# A helical minibinder against a HutD-family protein

A lone tryptophan was the only aromatic residue in the binding site on this HutD-family protein from Rhodanobacteraceae. Around it lay strands and loops bearing leucines, prolines and arginines, with a short helical stretch near the C-terminus. All structures and binding effects described here were inferred by computation, and none was observed experimentally.

Target: MSAGPIPVDAWPGGPATSAGEALHPLFGTVTGEPPQGTDDWHWQLALHTLAAGAELPTGPAEPGQITPLDAPLQLHQHDGHSRALLRLQVARGPFTGRALAAEATRVVSLRIREGVAAELIARPLQGPMLLPTGARWMAWLLAGRAEVQWGDTRWPLPVDRPMWLPDDNARRLRIDGGGEVLLLKIDARGVDPLTLDTLG

Starting binder: MRRRLTDRDFRRYFRLSLAYFRRQYIDLDSEDIRILREIFEVLFYLARRGNRRAYRDYAEFRLRNGFLMEEDVEFFRALYDRLRR

Folding the sequences together gives this model.
Amino acid sequence: MSAGPIPVDAWPGGPATSAGEALHPLFGTVTGEPPQGTDDWHWQLALHTLAAGAELPTGPAEPGQITPLDAPLQLHQHDGHSRALLRLQVARGPFTGRALAAEATRVVSLRIREGVAAELIARPLQGPMLLPTGARWMAWLLAGRAEVQWGDTRWPLPVDRPMWLPDDNARRLRIDGGGEVLLLKIDARGVDPLTLDTLG
Amino acid sequence: MRRRLTDRDFRRYFRLSLAYFRRQYIDLDSEDIRILREIFEVLFYLARRGNRRAYRDYAEFRLRNGFLMEEDVEFFRALYDRLRR
């Protein structure tokens, strides 16, 4: 019933808490309620603080999405190929190899359990961006200045603070401004995509 | 032998684009519709000239600059094929 953006409070402490690596997980359910137990989650969003030379702690069997926030990651596949994952590029798993940070960097990871649709979206913000209905949104303004517009109501987004956006799907949801934004989109499964044939 | 795109085609396919956006988004306001019309005007012009690469590049530009989402770009890619059939 909140009318405005709500800070994501599950991200306590600093980016590094000991030994040069920190993990700050946020767990959720498809309804957006907190999990009732340690294994009762449908998606996991985590902030990793990696020192130079560290590897991203990913399981090879888990589907996931990752994006570096500062310096690139080097992705090494099990077949010997490698590529760079640049700042704010999103890679999608499953990851069967290693993800290495040659330089210190923060990395956001998203894990998703079966039957859940969720997605990391990282992009520049240059003017208004409409957010589709039927999803719950988290927005993290990484740089710049922006506001959330929900119908006729407007709230500034704080820089470098992840925020849950209003999710009642009753009013237009728009982010407007300039900078860089990371979004988490949580969809209900089973919504058919619109096609030209269905429209007309 | 592709038929020429007319002003009637512009109105028809802009109406389809609006129908798509009204299904994807709640309560488009007059500014949203104005921006969408501006985007569609460019895309329609490029489709009329048969310039698929420029059409795709412009949709990607509007994706990178924040108004379009990935699914909207997919919609416009499919629309090009219908405009040029």

The binder had 85 residues, so every residue numbered above 100 below belongs to the target and all others to the binder. Each mutant was compared with the parent sequence, the best design up to that point.

1. R23→Y + I26→F + D29→W + M69→L was predicted to bind far more weakly. In the parent sequence, D29 formed salt bridges with target R172 and R174, which tryptophan could not replace, while R23, I26 and M69 supplied packing. The mutant could not be placed reliably on the target, leaving the cause uncertain.

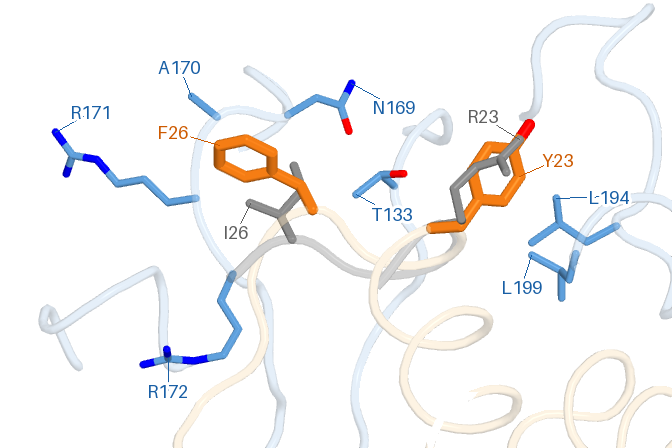
I26→F and R23→Y near target T133, R172 and L194, overlaid on the parent pose, with old side chains gray, new ones orange and target residues blue. Only one of the repeated predictions is pictured each time, with dashes for its possible hydrogen bonds; the text counts only contacts that most of the models share.

2. With L63→R + F67→M + E71→R + R82→L, predicted affinity decreased. E71 had paired with target K185, R82 with D197, and F67 had rested against P128 and L130. Removing those complementary charges plausibly contributed, but no dependable binding geometry emerged.

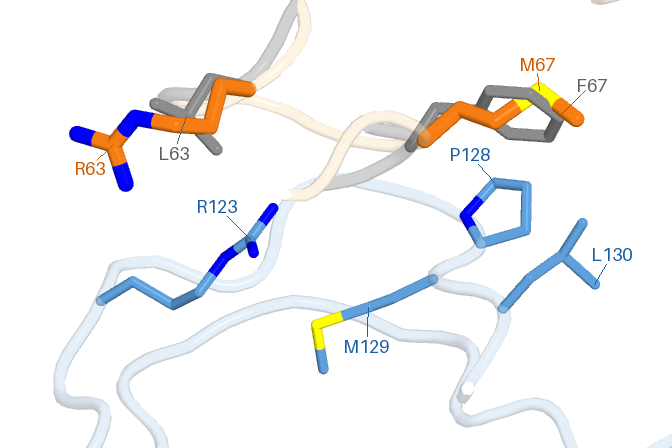
F67→M and L63→R on the parent pose, beside target R123, P128 and L130.

3. Q24→M + Y25→V + G66→L + F67→E was expected to reduce affinity greatly. Y25 and F67 had both covered target L130, and the backbone of G66 had hydrogen-bonded to R123. Stripping aromatic rings from a nonpolar surface may have been costly, although the mutant's pose was too uncertain to tell.

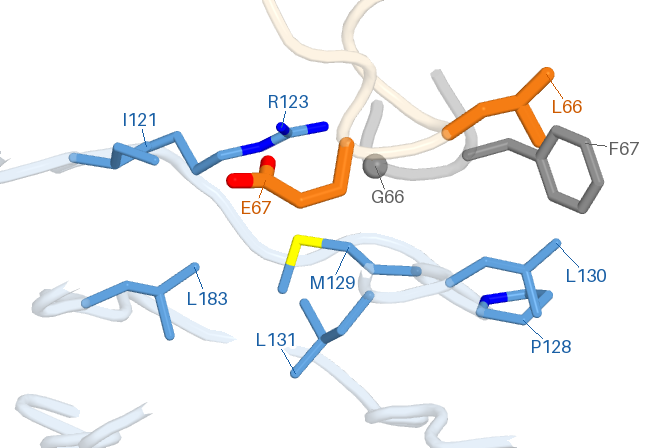
F67→E and G66→L on the parent pose, near target R123, P128 and L130.

4. Q24→K + D32→E + N51→D + M69→W was predicted to bind far more tightly. W69 kept methionine's contacts, including target W137, reached I121, R123 and L131, and hydrogen-bonded to the L130 backbone. The longer E32 paired with R172 as well as R174. K24 added contact with P132 and further hydrogen bonding to T133, whereas position 51 stayed off the interface. Credit could not be divided here, and all four replacements entered the parent sequence.

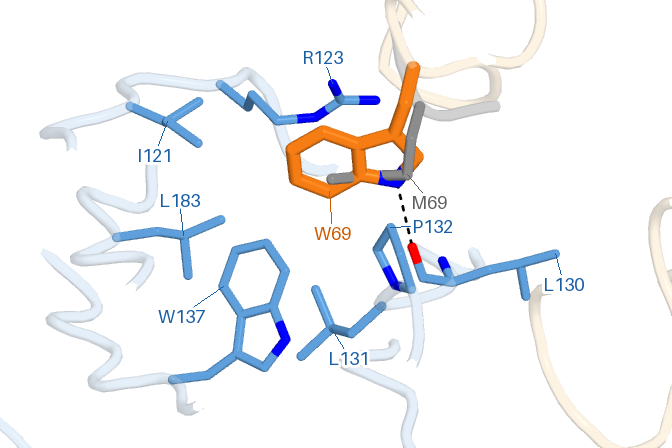
M69→W among target I121, R123, L130, P132 and W137.

5. Predicted affinity decreased with Y25→F. The ring still lay against target L130, L131 and P132, but the backbones of Y25 and D27 lost their hydrogen bonds to R174. The hydroxyl may therefore have helped indirectly, by positioning this segment.

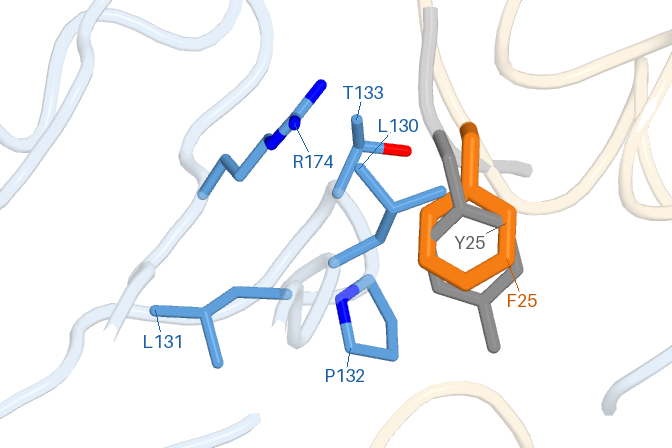
Y25→F beside target L130, L131, P132 and R174.

6. D27→E was expected to reduce affinity. The binder adopted a different pose, in which the backbone at 27 bonded to target R172 instead of R174. Glutamate gained a salt bridge with K185 but approached E119, so repulsion or the rearrangement may have outweighed the gain.

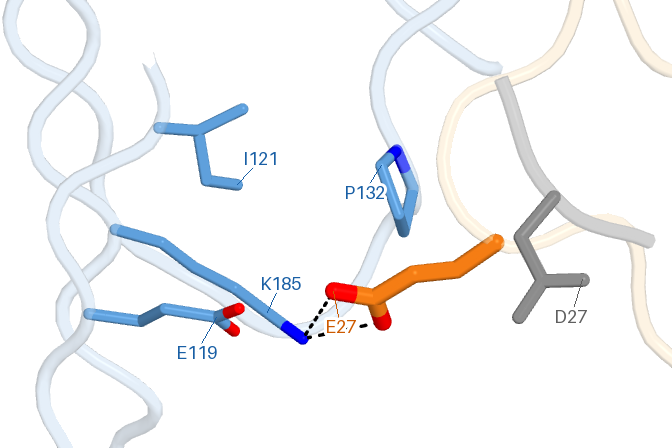
D27→E near target E119, P132 and K185, with the old binder overlaid on the new pose.

7. For R23→A + I26→F + L63→E + R82→W, predicted affinity decreased sharply. Alanine hardly reached target L194 and L199, F26 lost isoleucine's contacts with R171 and R172, and W82 retained L196 but could not pair with D197. Position 63 remained marginal. Any of the losses could have mattered.

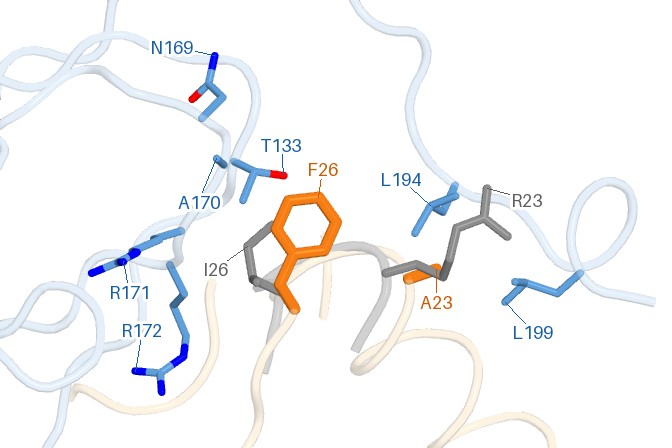
I26→F and R23→A with target T133, R171, R172, L194 and L199.

8. S17→V + I26→G + W69→M + E71→D was predicted to bind more weakly. Methionine kept only M129 from tryptophan's broad footprint on the target, and G26 gave up most of isoleucine's packing. Positions 17 and 71 had contributed little contact. The shrunken footprint at 69 was a plausible, though unisolated, cause.

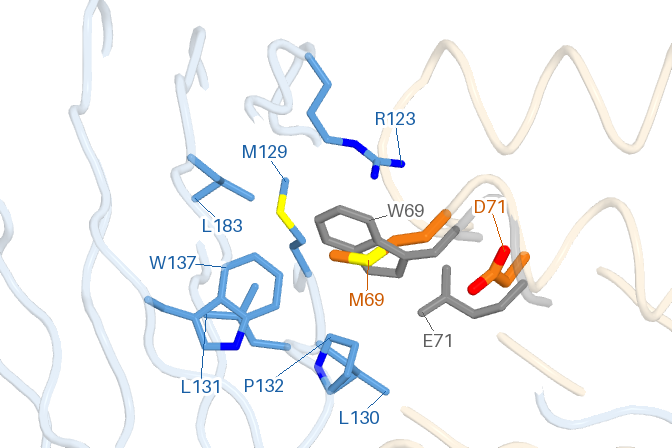
W69→M and E71→D, with target R123, M129, P132 and W137.

9. E32→Q was expected to reduce affinity substantially. The similarly sized amide still touched target L130 but lost the salt bridges to R172 and R174, and nearby backbone bonds to R174 disappeared. D29 took up a salt bridge with R174, apparently without compensating. This pointed to a need for negative charge at 32.

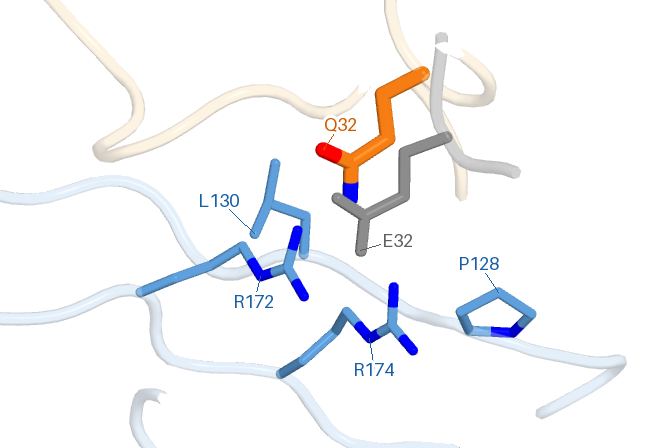
E32→Q facing target L130, R172 and R174.

10. A large decrease in predicted affinity followed L63→A + R64→N + E71→K + F75→Y. The first three positions had only grazed the target, and Y75 added L199 to its contact with L196. Elsewhere, binder E70 approached the like-charged E119, L16 left L196 and Y25 lost its bond to R174. These indirect changes identified no single culprit.

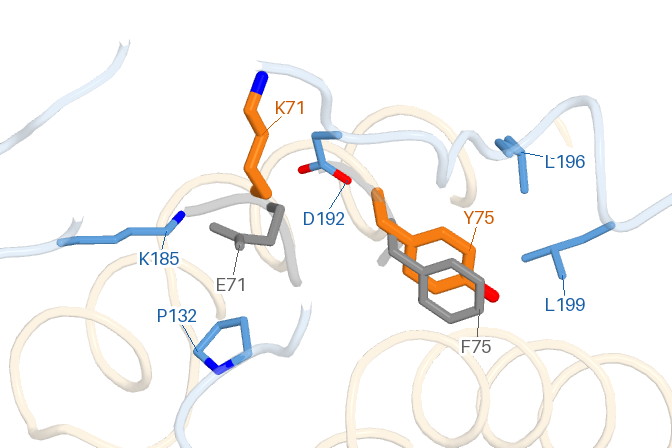
F75→Y and E71→K near target K185, L196 and L199.

11. R82→D was predicted to bind much more weakly. Packing against target L196 persisted, but the salt bridge to D197 vanished, as did the distant backbone bonds to R174. An acid probably suited this position poorly because its former partner was also acidic.

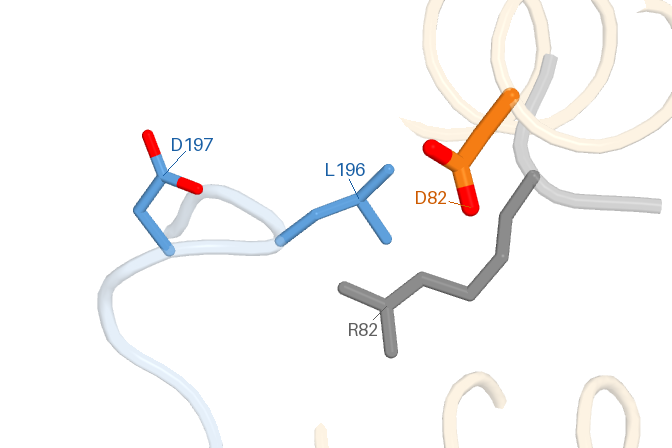
R82→D beside target L196 and D197.

12. Predicted affinity increased with I26→G. Isoleucine had packed against target T133, R171 and R172, whereas glycine merely brushed T133 and R174. Contacts did not explain the gain, though glycine may have eased the loop's conformation. G26 was carried forward, and its presence in mutant 8 suggested that the other replacements had caused that decrease.

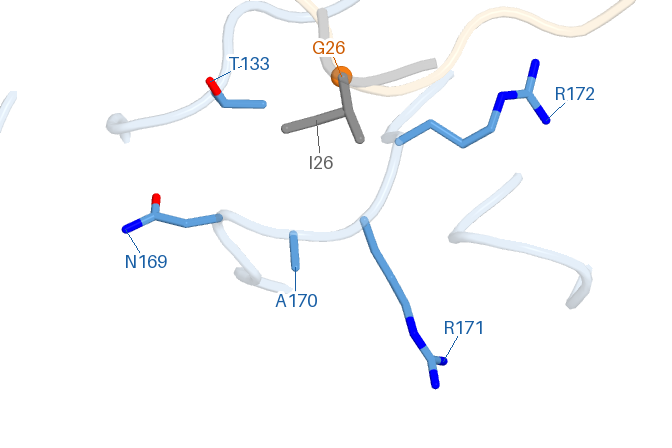
I26→G beside target T133, R171 and R172.

13. Y20→L + R23→V + K24→H + D27→M was expected to reduce affinity markedly. L20 no longer reached target L199, V23 left L194, H24 lost P132 and the backbone at 27 released R172. Hydrogen bonding to T133 survived, so thinner packing along the first helix was a possible cause.

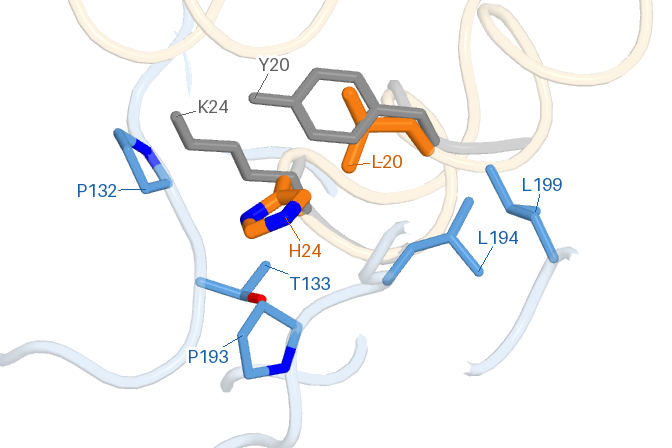
K24→H and Y20→L with target P132, T133, L194 and L199.

14. With E32→S + N65→F + F75→V + A78→P, predicted affinity decreased steeply. The pose shifted, and serine offered target R174 a hydrogen bond in place of the salt bridges. V75 and P78 largely withdrew from L196, while position 65 stayed peripheral. The lost charge echoed mutant 9, but proline may also have distorted the fourth helix.

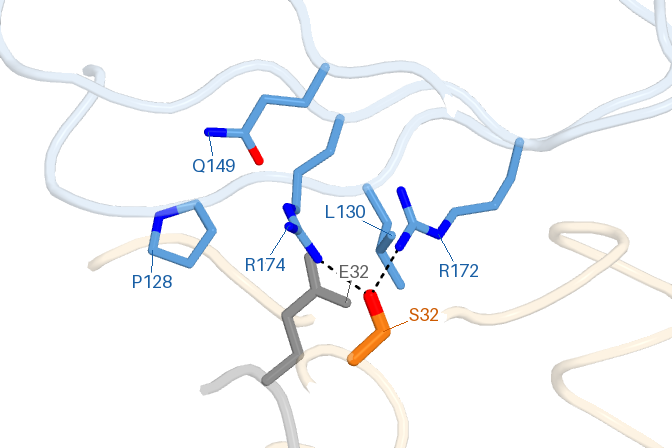
E32→S near target L130, R172 and R174.

15. W69→M was predicted to bind far more weakly. Methionine touched target M129 and P132 but lost I121, R123, W137 and the hydrogen bond to the L130 backbone. Contacts regained by binder L63, F67 and E71 did not make up the difference. This isolated reversal suggested that the indole's breadth and NH donor explained part of the gain in mutant 4.

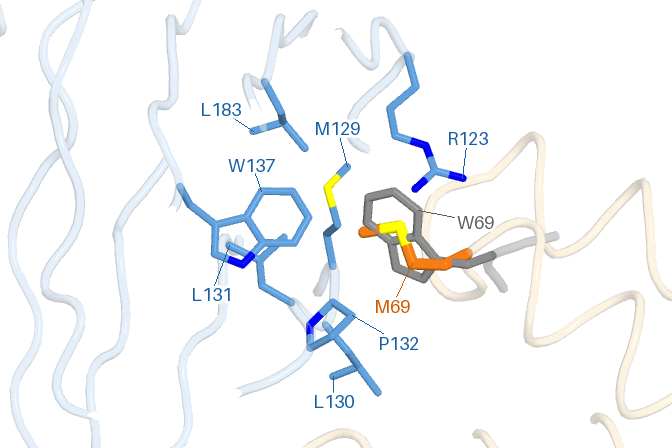
W69→M among target R123, M129, L130, P132 and W137.

16. E31→R was expected to enhance affinity. Glutamate had made no lasting contact, whereas arginine lay against target P128 and formed a salt bridge with D176. Its length and positive charge apparently recruited an unused partner, and R31 joined the parent sequence.

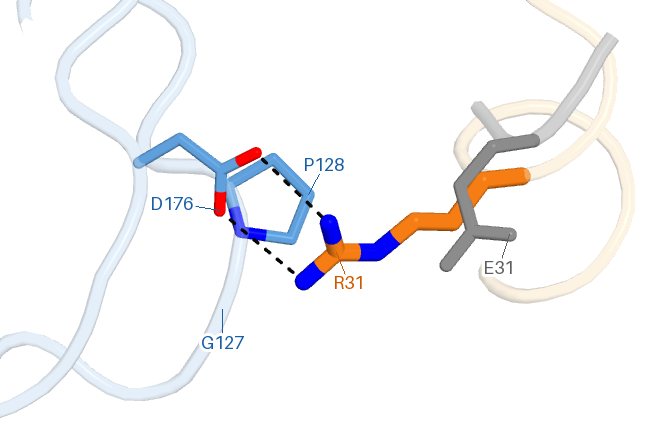
E31→R beside target G127, P128 and D176.

17. D27→P left predicted affinity essentially unchanged. Proline preserved the backbone hydrogen bonds to target R172 and R174 and added packing against R172. The position thus seemed to act mainly through its backbone, provided the side chain left the pose intact. The parent sequence kept D27.

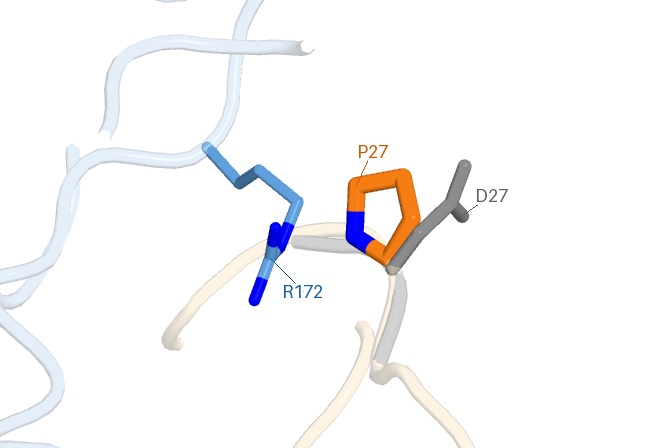
D27→P beside target R172.

The best design overall was mutant 16, carrying Q24→K + I26→G + E31→R + D32→E + N51→D + M69→W. It had a confidently modelled interface and was predicted to bind far more tightly than the starting binder.

Final binder: MRRRLTDRDFRRYFRLSLAYFRRKYGDLDSREIRILREIFEVLFYLARRGDRRAYRDYAEFRLRNGFLWEEDVEFFRALYDRLRR

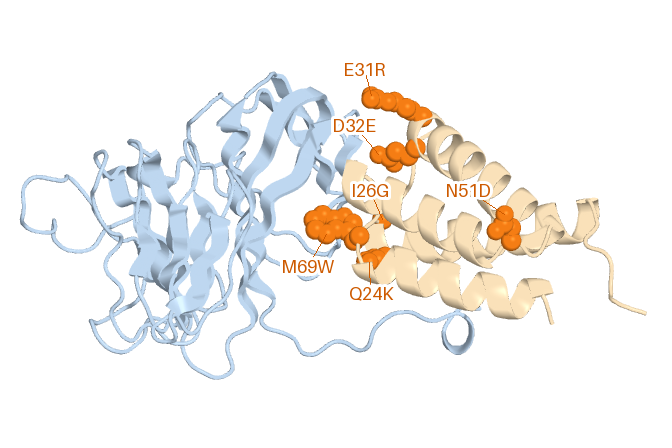
The final complex, with the target pale blue, the binder pale orange and side chains that differ from the start as orange spheres.

The predictions favored tryptophan at binder position 69, spanning target I121, R123 and W137 and bonding to the L130 backbone. They favored matched charges around it: glutamate at 32 for R172 and R174, arginine at 31 for D176, and arginine at 82 for D197. Tyrosine was preferred to phenylalanine at 25 and glycine to isoleucine at 26, with aspartate or proline at 27 preserving the backbone bonds to the target arginines. Binder L16, Y20, F75 and L79 covered the target's C-terminal leucines, and F67 covered L130, although none was tested alone. The changes to avoid, on these predictions, were shrinking 69 to methionine, neutralizing 32, making 82 acidic and lengthening 27 to glutamate.